A minibinder for a BON domain-containing protein

Our target is a BON domain-containing protein from Planctomycetota, possibly just one domain of it: MTSTPKQNMKVRVERSLQQLGYTDVTVTDQGDGQVTLTCIGLDRNDLCVLKAAIQSVVGVSSVKTKTK

We start from this 79-residue minibinder: SLSIAEVLKKFEKLIKLFSKLIKSDDDDDDTDKIWREFISLLKEVVKEVSKNPELIEILEKENPDIAKIIKVILDELND

The two are predicted to dock like this:
């Protein structure tokens, strides 16, 4: 039995978003640890919270945010 | 490990950096430098909170948004 697989980065990102209380965020795995978060109705403060928290998730190298 | 006062000093710096990030434009190269500085300092504070979990309640009163970030990082490290 291996330890928790690091290849599940998207699942870990989605879990962290739930913990933060963000439900209207779409996670796109761009490859090479690059993640795009597509957000609806979030202000700059919330976007910065998202970026900081998700940047820390294992397997994430960069985080970009987009608003609809 | 750091004293409570030393951790609070680092947390106040996190608040100042975060305020700069909120005011800044994502397209700015200076913003990227501030992000790296913020993340580096954040990891230091998370380490101290992991050693003394009672700190989280104090930090949450100071800035609940940054405290939420710390809680996420702590849960990620323990998972």
């Amino acid at each position: 039995m291996t330890s928790t697989p690091k290849q599940n980065m998207k699942v870990r990102v989605e879990r962290s978003l739930q913990q933060l209380g963000y439900t209207d965020v779409t996670v796109t795995d761009q490859g090479d640890g690059q993640v795009t978060l597509t957000c609806i109705g979030l202000d700059r403060n919330d976007l910065c919270v998202l970026k900081a928290a998700i940047q820390s998730v294992v397997g994430v190298s960069s985080v970009k945010t987009k608003t609809k | 490990s750091l004293s409570i006062a030393e951790v609070l000093k680092k947390f106040e710096k996190l608040i100042k950096l975060f305020s700069k990030l909120i005011k800044s434009d994502d397209d700015d190269d200076d913003t990227d430098k501030i992000w790296r500085e913020f993340i580096s300092l954040l990891k230091e504070v998370v380490k101290e909170v992991s050693k003394n979990p009672e700190l989280i309640e104090i930090l949450e009163k100071e800035n609940p948004d940054i405290a939420k970030i710390i809680k996420v990082i702590l849960d990620e490290l323990n998972d």

The structures and binding effects we discuss may be plausible, but all of them are computed rather than measured.

The site is mostly helical. One stretch of the target presents R12, R15, Q19 and L20. Another runs from R44 and N45 through a largely nonpolar patch, C48, V49, A52 and A53, and on to a loop carrying V57 and V58.

The binder's first helix and the loop after it cover the R44 end, while W35 reaches in from its second helix. Its fourth helix lays I69 and V72 across the nonpolar surface, and its acidic E76 and D79 meet the target's R12 and R15. Each variant is made from the current lead and compared with it, beginning with the starting design.

1. We begin with T31->L in the binder's second helix, where the threonine has no steady contact with the target. The variant ranks about level with the starting design, which we keep. Leucine only grazes the target's R44, probably too lightly for the extra nonpolar surface to matter.

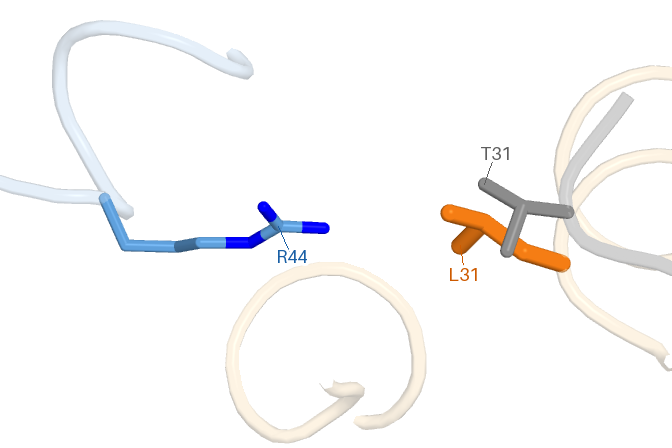
T31->L beside target R44, with the old side chain in gray, the new one in orange and the target in blue. Only one of the repeated predictions is pictured each time, with dashes for its possible hydrogen bonds; the discussion ignores those that don't recur across predictions.

2. Next is L21->W in the first helix, where the leucine has a backbone hydrogen bond to the target's R44. This variant underperforms in silico. Tryptophan lies against target C48 and K51, while the binder's W35 loses C48 and picks up Q55. The bulky ring may be displacing a useful neighbor.

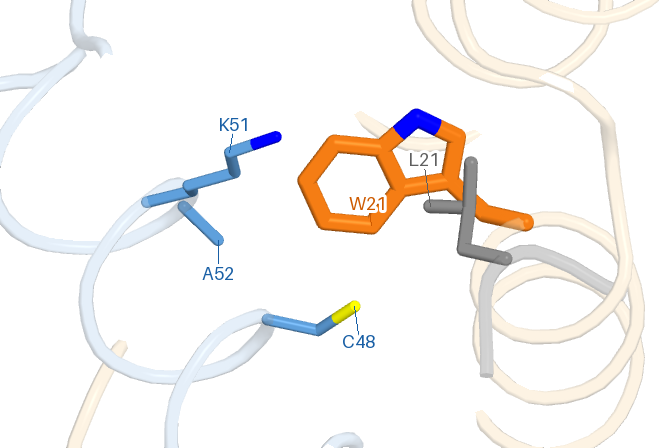
L21->W with target C48, K51 and A52.

3. At the binder's last residue, D79->E lengthens an acid that forms a salt bridge with target R15. Predicted affinity is essentially unchanged. Glutamate keeps the bridge and rests against both R12 and R15, so the added reach seems to be worth little.

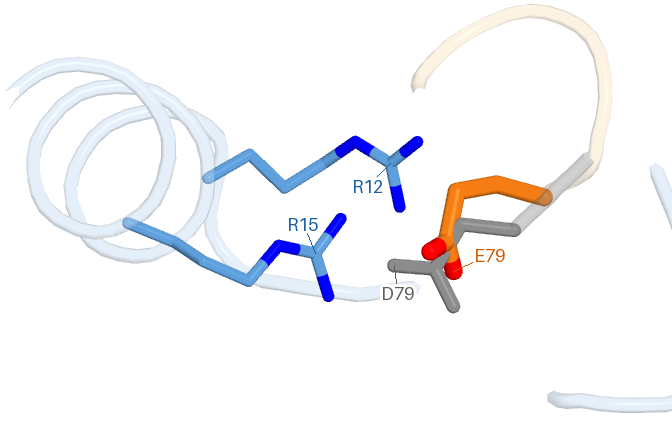
D79->E with target R12 and R15.

4. With L21->P we return to the leucine whose backbone bonds to target R44. The variant ranks far lower, and its placement on the target becomes uncertain. Proline lacks an amide hydrogen and constrains the backbone, so it plausibly distorts this part of the first helix.

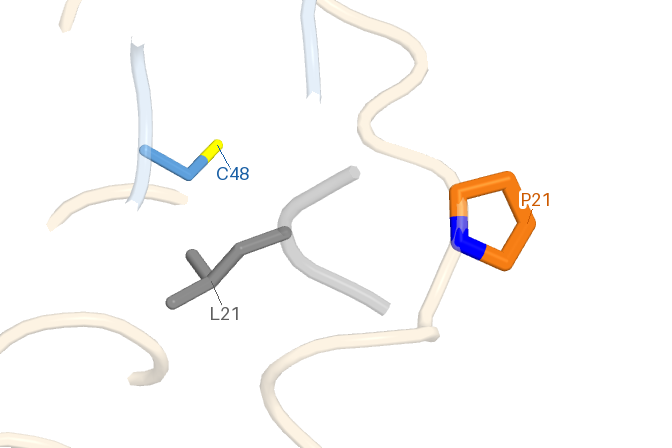
L21->P laid onto the earlier design's pose, with target C48.

5. Also in the first helix, F18->H replaces a ring that sits against target C48 and V49. The change is predicted to diminish binding sharply. We have no reliable complex to inspect, but the smaller, more polar histidine is probably a poor partner for this nonpolar patch.

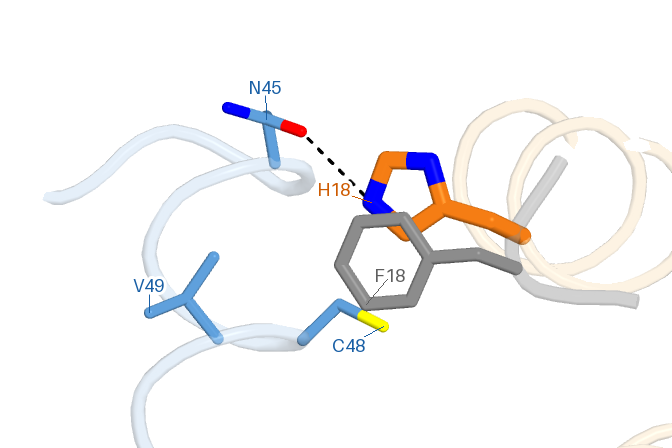
F18->H with target N45, C48 and V49.

6. Now F18->W puts a larger ring in place of that same contact with target C48 and V49. It performs about as well as the current lead in silico. Tryptophan keeps both contacts, with some reshuffling elsewhere. Taken with histidine, this suggests that a broad nonpolar face matters more than the exact ring.

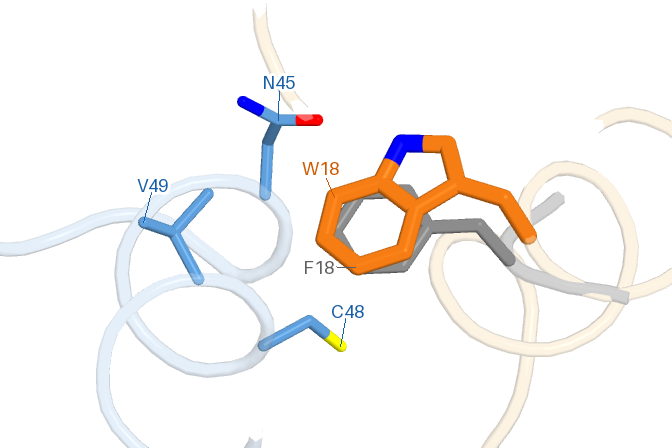
F18->W with target N45, C48 and V49.

7. In the fourth helix, K71->Q removes the charge from a residue that just brushes target Q19. The ranking hardly moves, so the starting design remains the current lead. Glutamine touches Q19 just as lightly, as we might expect at the rim of an interface.

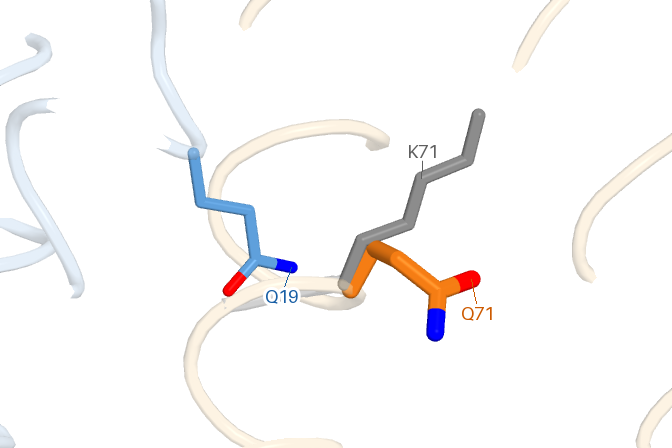
K71->Q with target Q19.

8. Further along that helix comes E76->D. The glutamate forms a salt bridge with target R12, leans on V57 and V58, and hydrogen-bonds to the V58 backbone. Predicted affinity increases, and this variant becomes the current lead. Aspartate keeps the bridge, the V57 contact and the V58 bond, and adds a backbone hydrogen bond with R12. Nearby, binder K68 now meets target L20, and binder V72 trades A53 for S16. The shorter acid may let the helix settle more favorably.

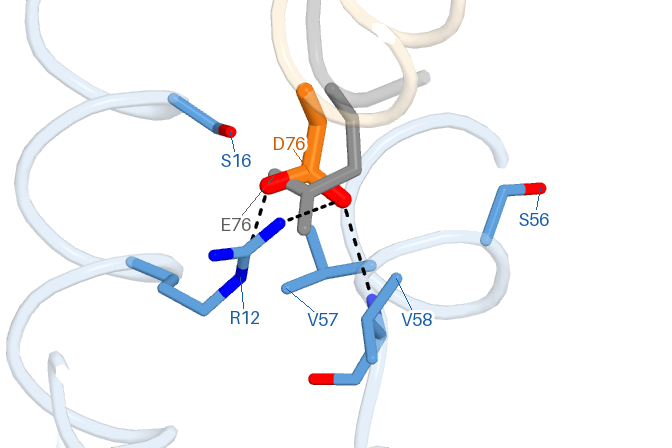
E76->D with target R12, S16, S56, V57 and V58.

9. With D76 carried forward, we try K68->R, where the lysine rests against target L20. The two designs rank about equally, and lysine stays. Arginine hydrogen-bonds to target Y22 instead, apparently exchanging one modest contact for another.

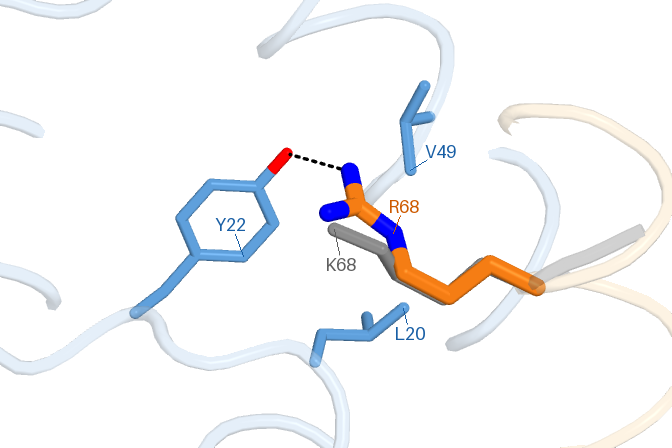
K68->R with target L20, Y22 and V49.

10. In the loop after the binder's first helix, D25->S removes an acid with no lasting target contact. Predicted binding holds steady, and the change is not kept. Serine only skims target R44, which suggests that neither side chain does much at the interface.

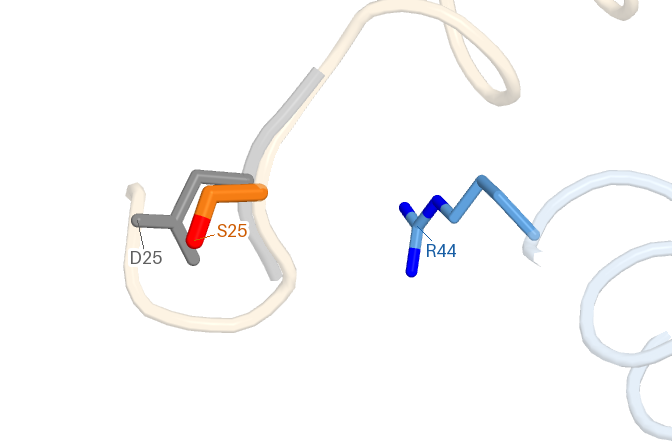
D25->S with target R44.

11. The change I22->V trims a first-helix residue that lies against target N45. The variant ranks alongside the current lead without replacing it. Valine touches both N45 and C48, so the smaller branched side chain appears sufficient.

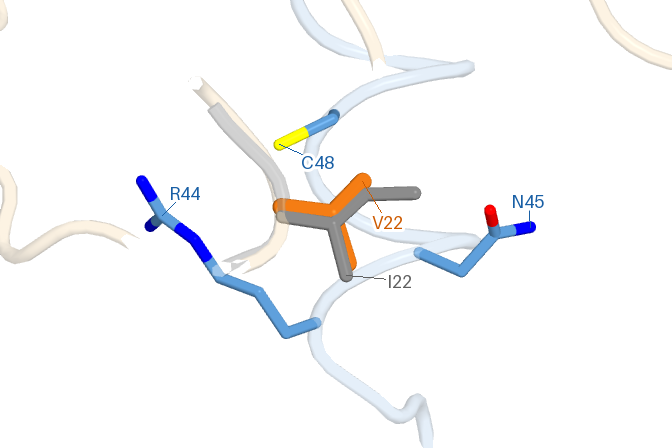
I22->V with target R44, N45 and C48.

12. Back in the loop, S24->T adds a methyl group to a residue with a backbone hydrogen bond to target R44. There is no real difference in silico, and serine stays. Threonine makes the same bond, presumably because a backbone interaction can tolerate such a small side-chain change.

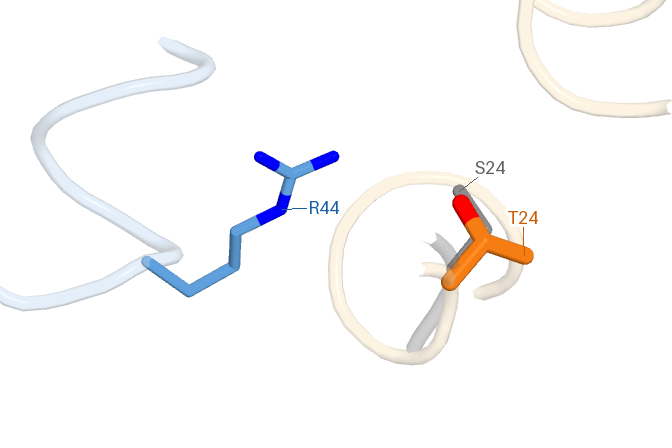
S24->T with target R44.

13. At the binder's tail, D79->S replaces the acid paired with target R15 by a small, neutral residue. The change is predicted to boost binding, and it joins D76 in the current lead. Serine makes a hydrogen bond to R15 in place of the salt bridge. The contacts alone do not explain the gain, though a hydroxyl may cost less to pull out of water than a charged group.

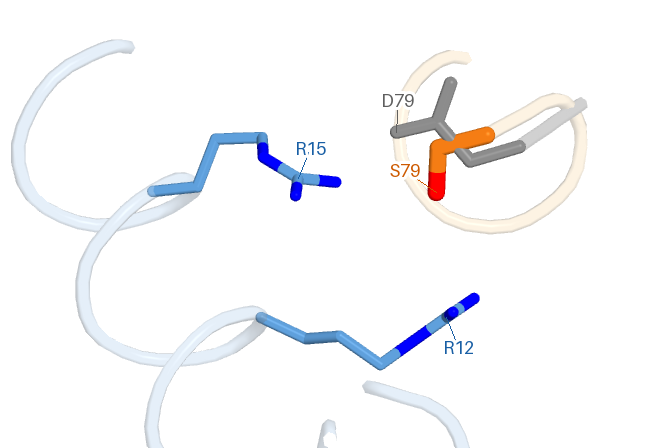
D79->S with target R12 and R15.

14. Now consider D76->Q. The aspartate holds target R12 through a salt bridge and a backbone hydrogen bond, touches V57 and bonds to the V58 backbone. Predicted affinity decreases. Glutamine makes only glancing contact with R12, S16 and V57, and binder K68 loses a hydrogen bond that it makes to the target's L20 backbone in the current lead. Both the lost charge and the added length may contribute.

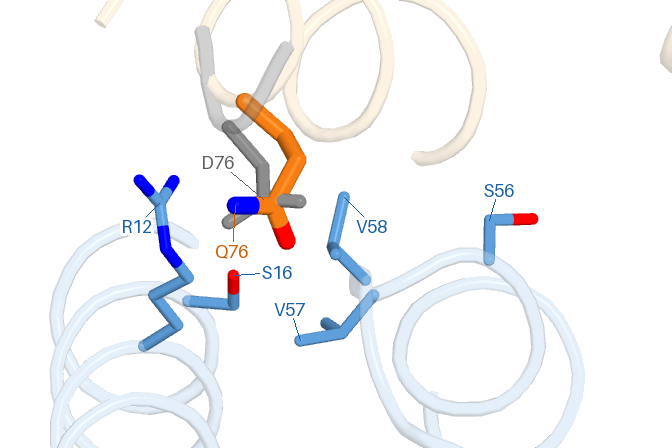
D76->Q with target R12, S16, S56, V57 and V58.

15. With D76->S, a short hydroxyl side chain replaces the same link to target R12, V57 and V58. This variant underperforms by a wide margin in silico. Serine is left with a faint touch on target S16. Shortness alone seems insufficient, and the likely need is a carboxylate that engages both the arginine and the loop backbone.

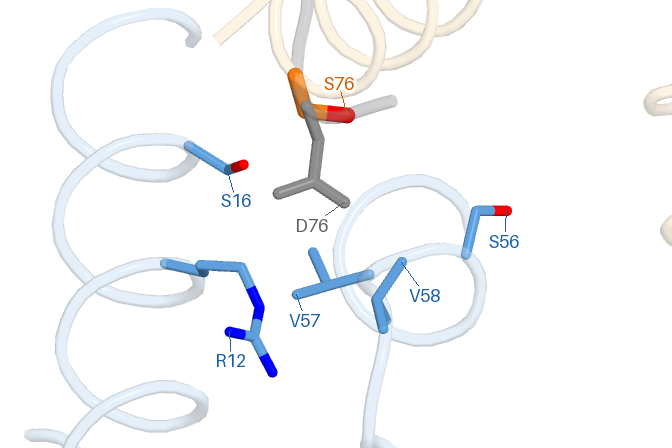
D76->S with target R12, S16, S56, V57 and V58.

16. Next, I69->Y changes a fourth-helix residue nestled against target V49, A52 and A53. Predicted affinity decreases steeply, and no dependable binding arrangement emerges. Two alanines allow a helix to approach closely, so there is probably no room for a large ring with a polar tip.

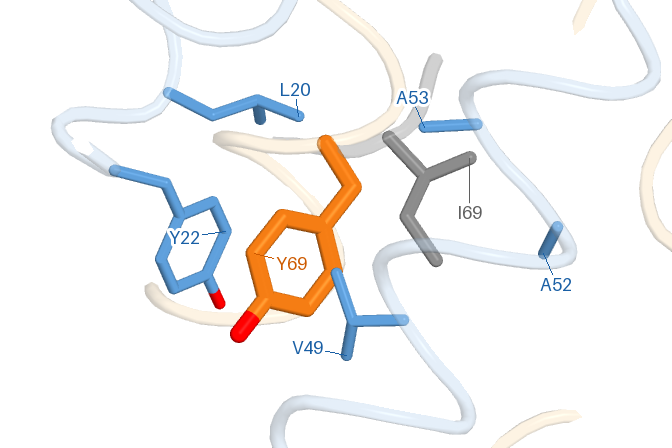
I69->Y with target L20, Y22, V49, A52 and A53.

17. We revisit I22->V, now with S79 present and the isoleucine touching both target N45 and C48. Again the ranking is about even, and isoleucine stays. Valine preserves both contacts, so the extra carbon looks dispensable.

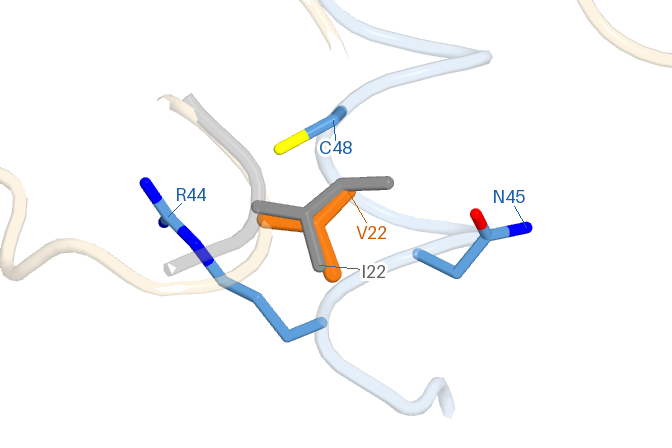
I22->V with target R44, N45 and C48.

18. The change K68->R also comes around again, with the lysine now lying against target L20 and hydrogen-bonding to its backbone. Predicted binding is much the same, and we keep lysine. Arginine still touches L20 but bonds to target Y22 instead, which looks like an even trade.

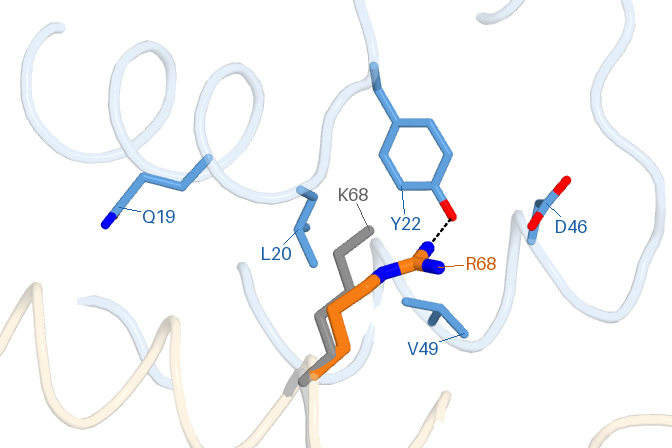
K68->R with target Q19, L20, Y22, D46 and V49.

The best design overall is therefore variant 13, carrying E76->D and D79->S. It outperforms the starting design in silico, and its interface is predicted with confidence.

Here is its sequence: SLSIAEVLKKFEKLIKLFSKLIKSDDDDDDTDKIWREFISLLKEVVKEVSKNPELIEILEKENPDIAKIIKVILDDLNS

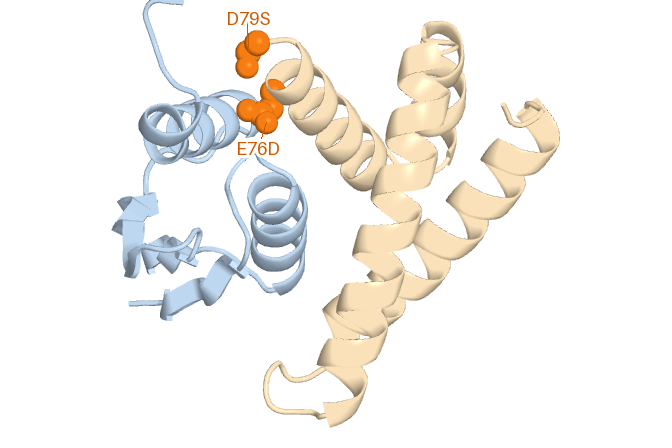
The whole final complex, with the target in pale blue, the binder in pale orange and the changed side chains, D76 and S79, as orange spheres.

So what does this target want from a binder? The predictions favor a well-fitted nonpolar center. That means phenylalanine or tryptophan at binder position 18, over target C48 and V49, and a compact aliphatic residue, here isoleucine, at position 69, over V49, A52 and A53. The binder's W35, I39, V72 and I73 extend this surface, while its D65 and D75 hydrogen-bond to target N45 and Q19, though no variant tests these positions.

Toward target R12 and the V58 backbone, the predictions favor an acid at binder position 76, with aspartate ahead of glutamate. At position 79, facing target R15, they prefer serine to an acid, so an arginine on the target does not always call for a salt bridge. At the other end, leucine at binder position 21 is the best of the residues tried beside target R44. The changes tried at binder positions 22, 24, 25, 31, 68 and 71 make little difference.

The choices to avoid in the binder, on these predictions, are proline or tryptophan at 21, histidine at 18, tyrosine at 69, and a neutral side chain in place of the acid at 76.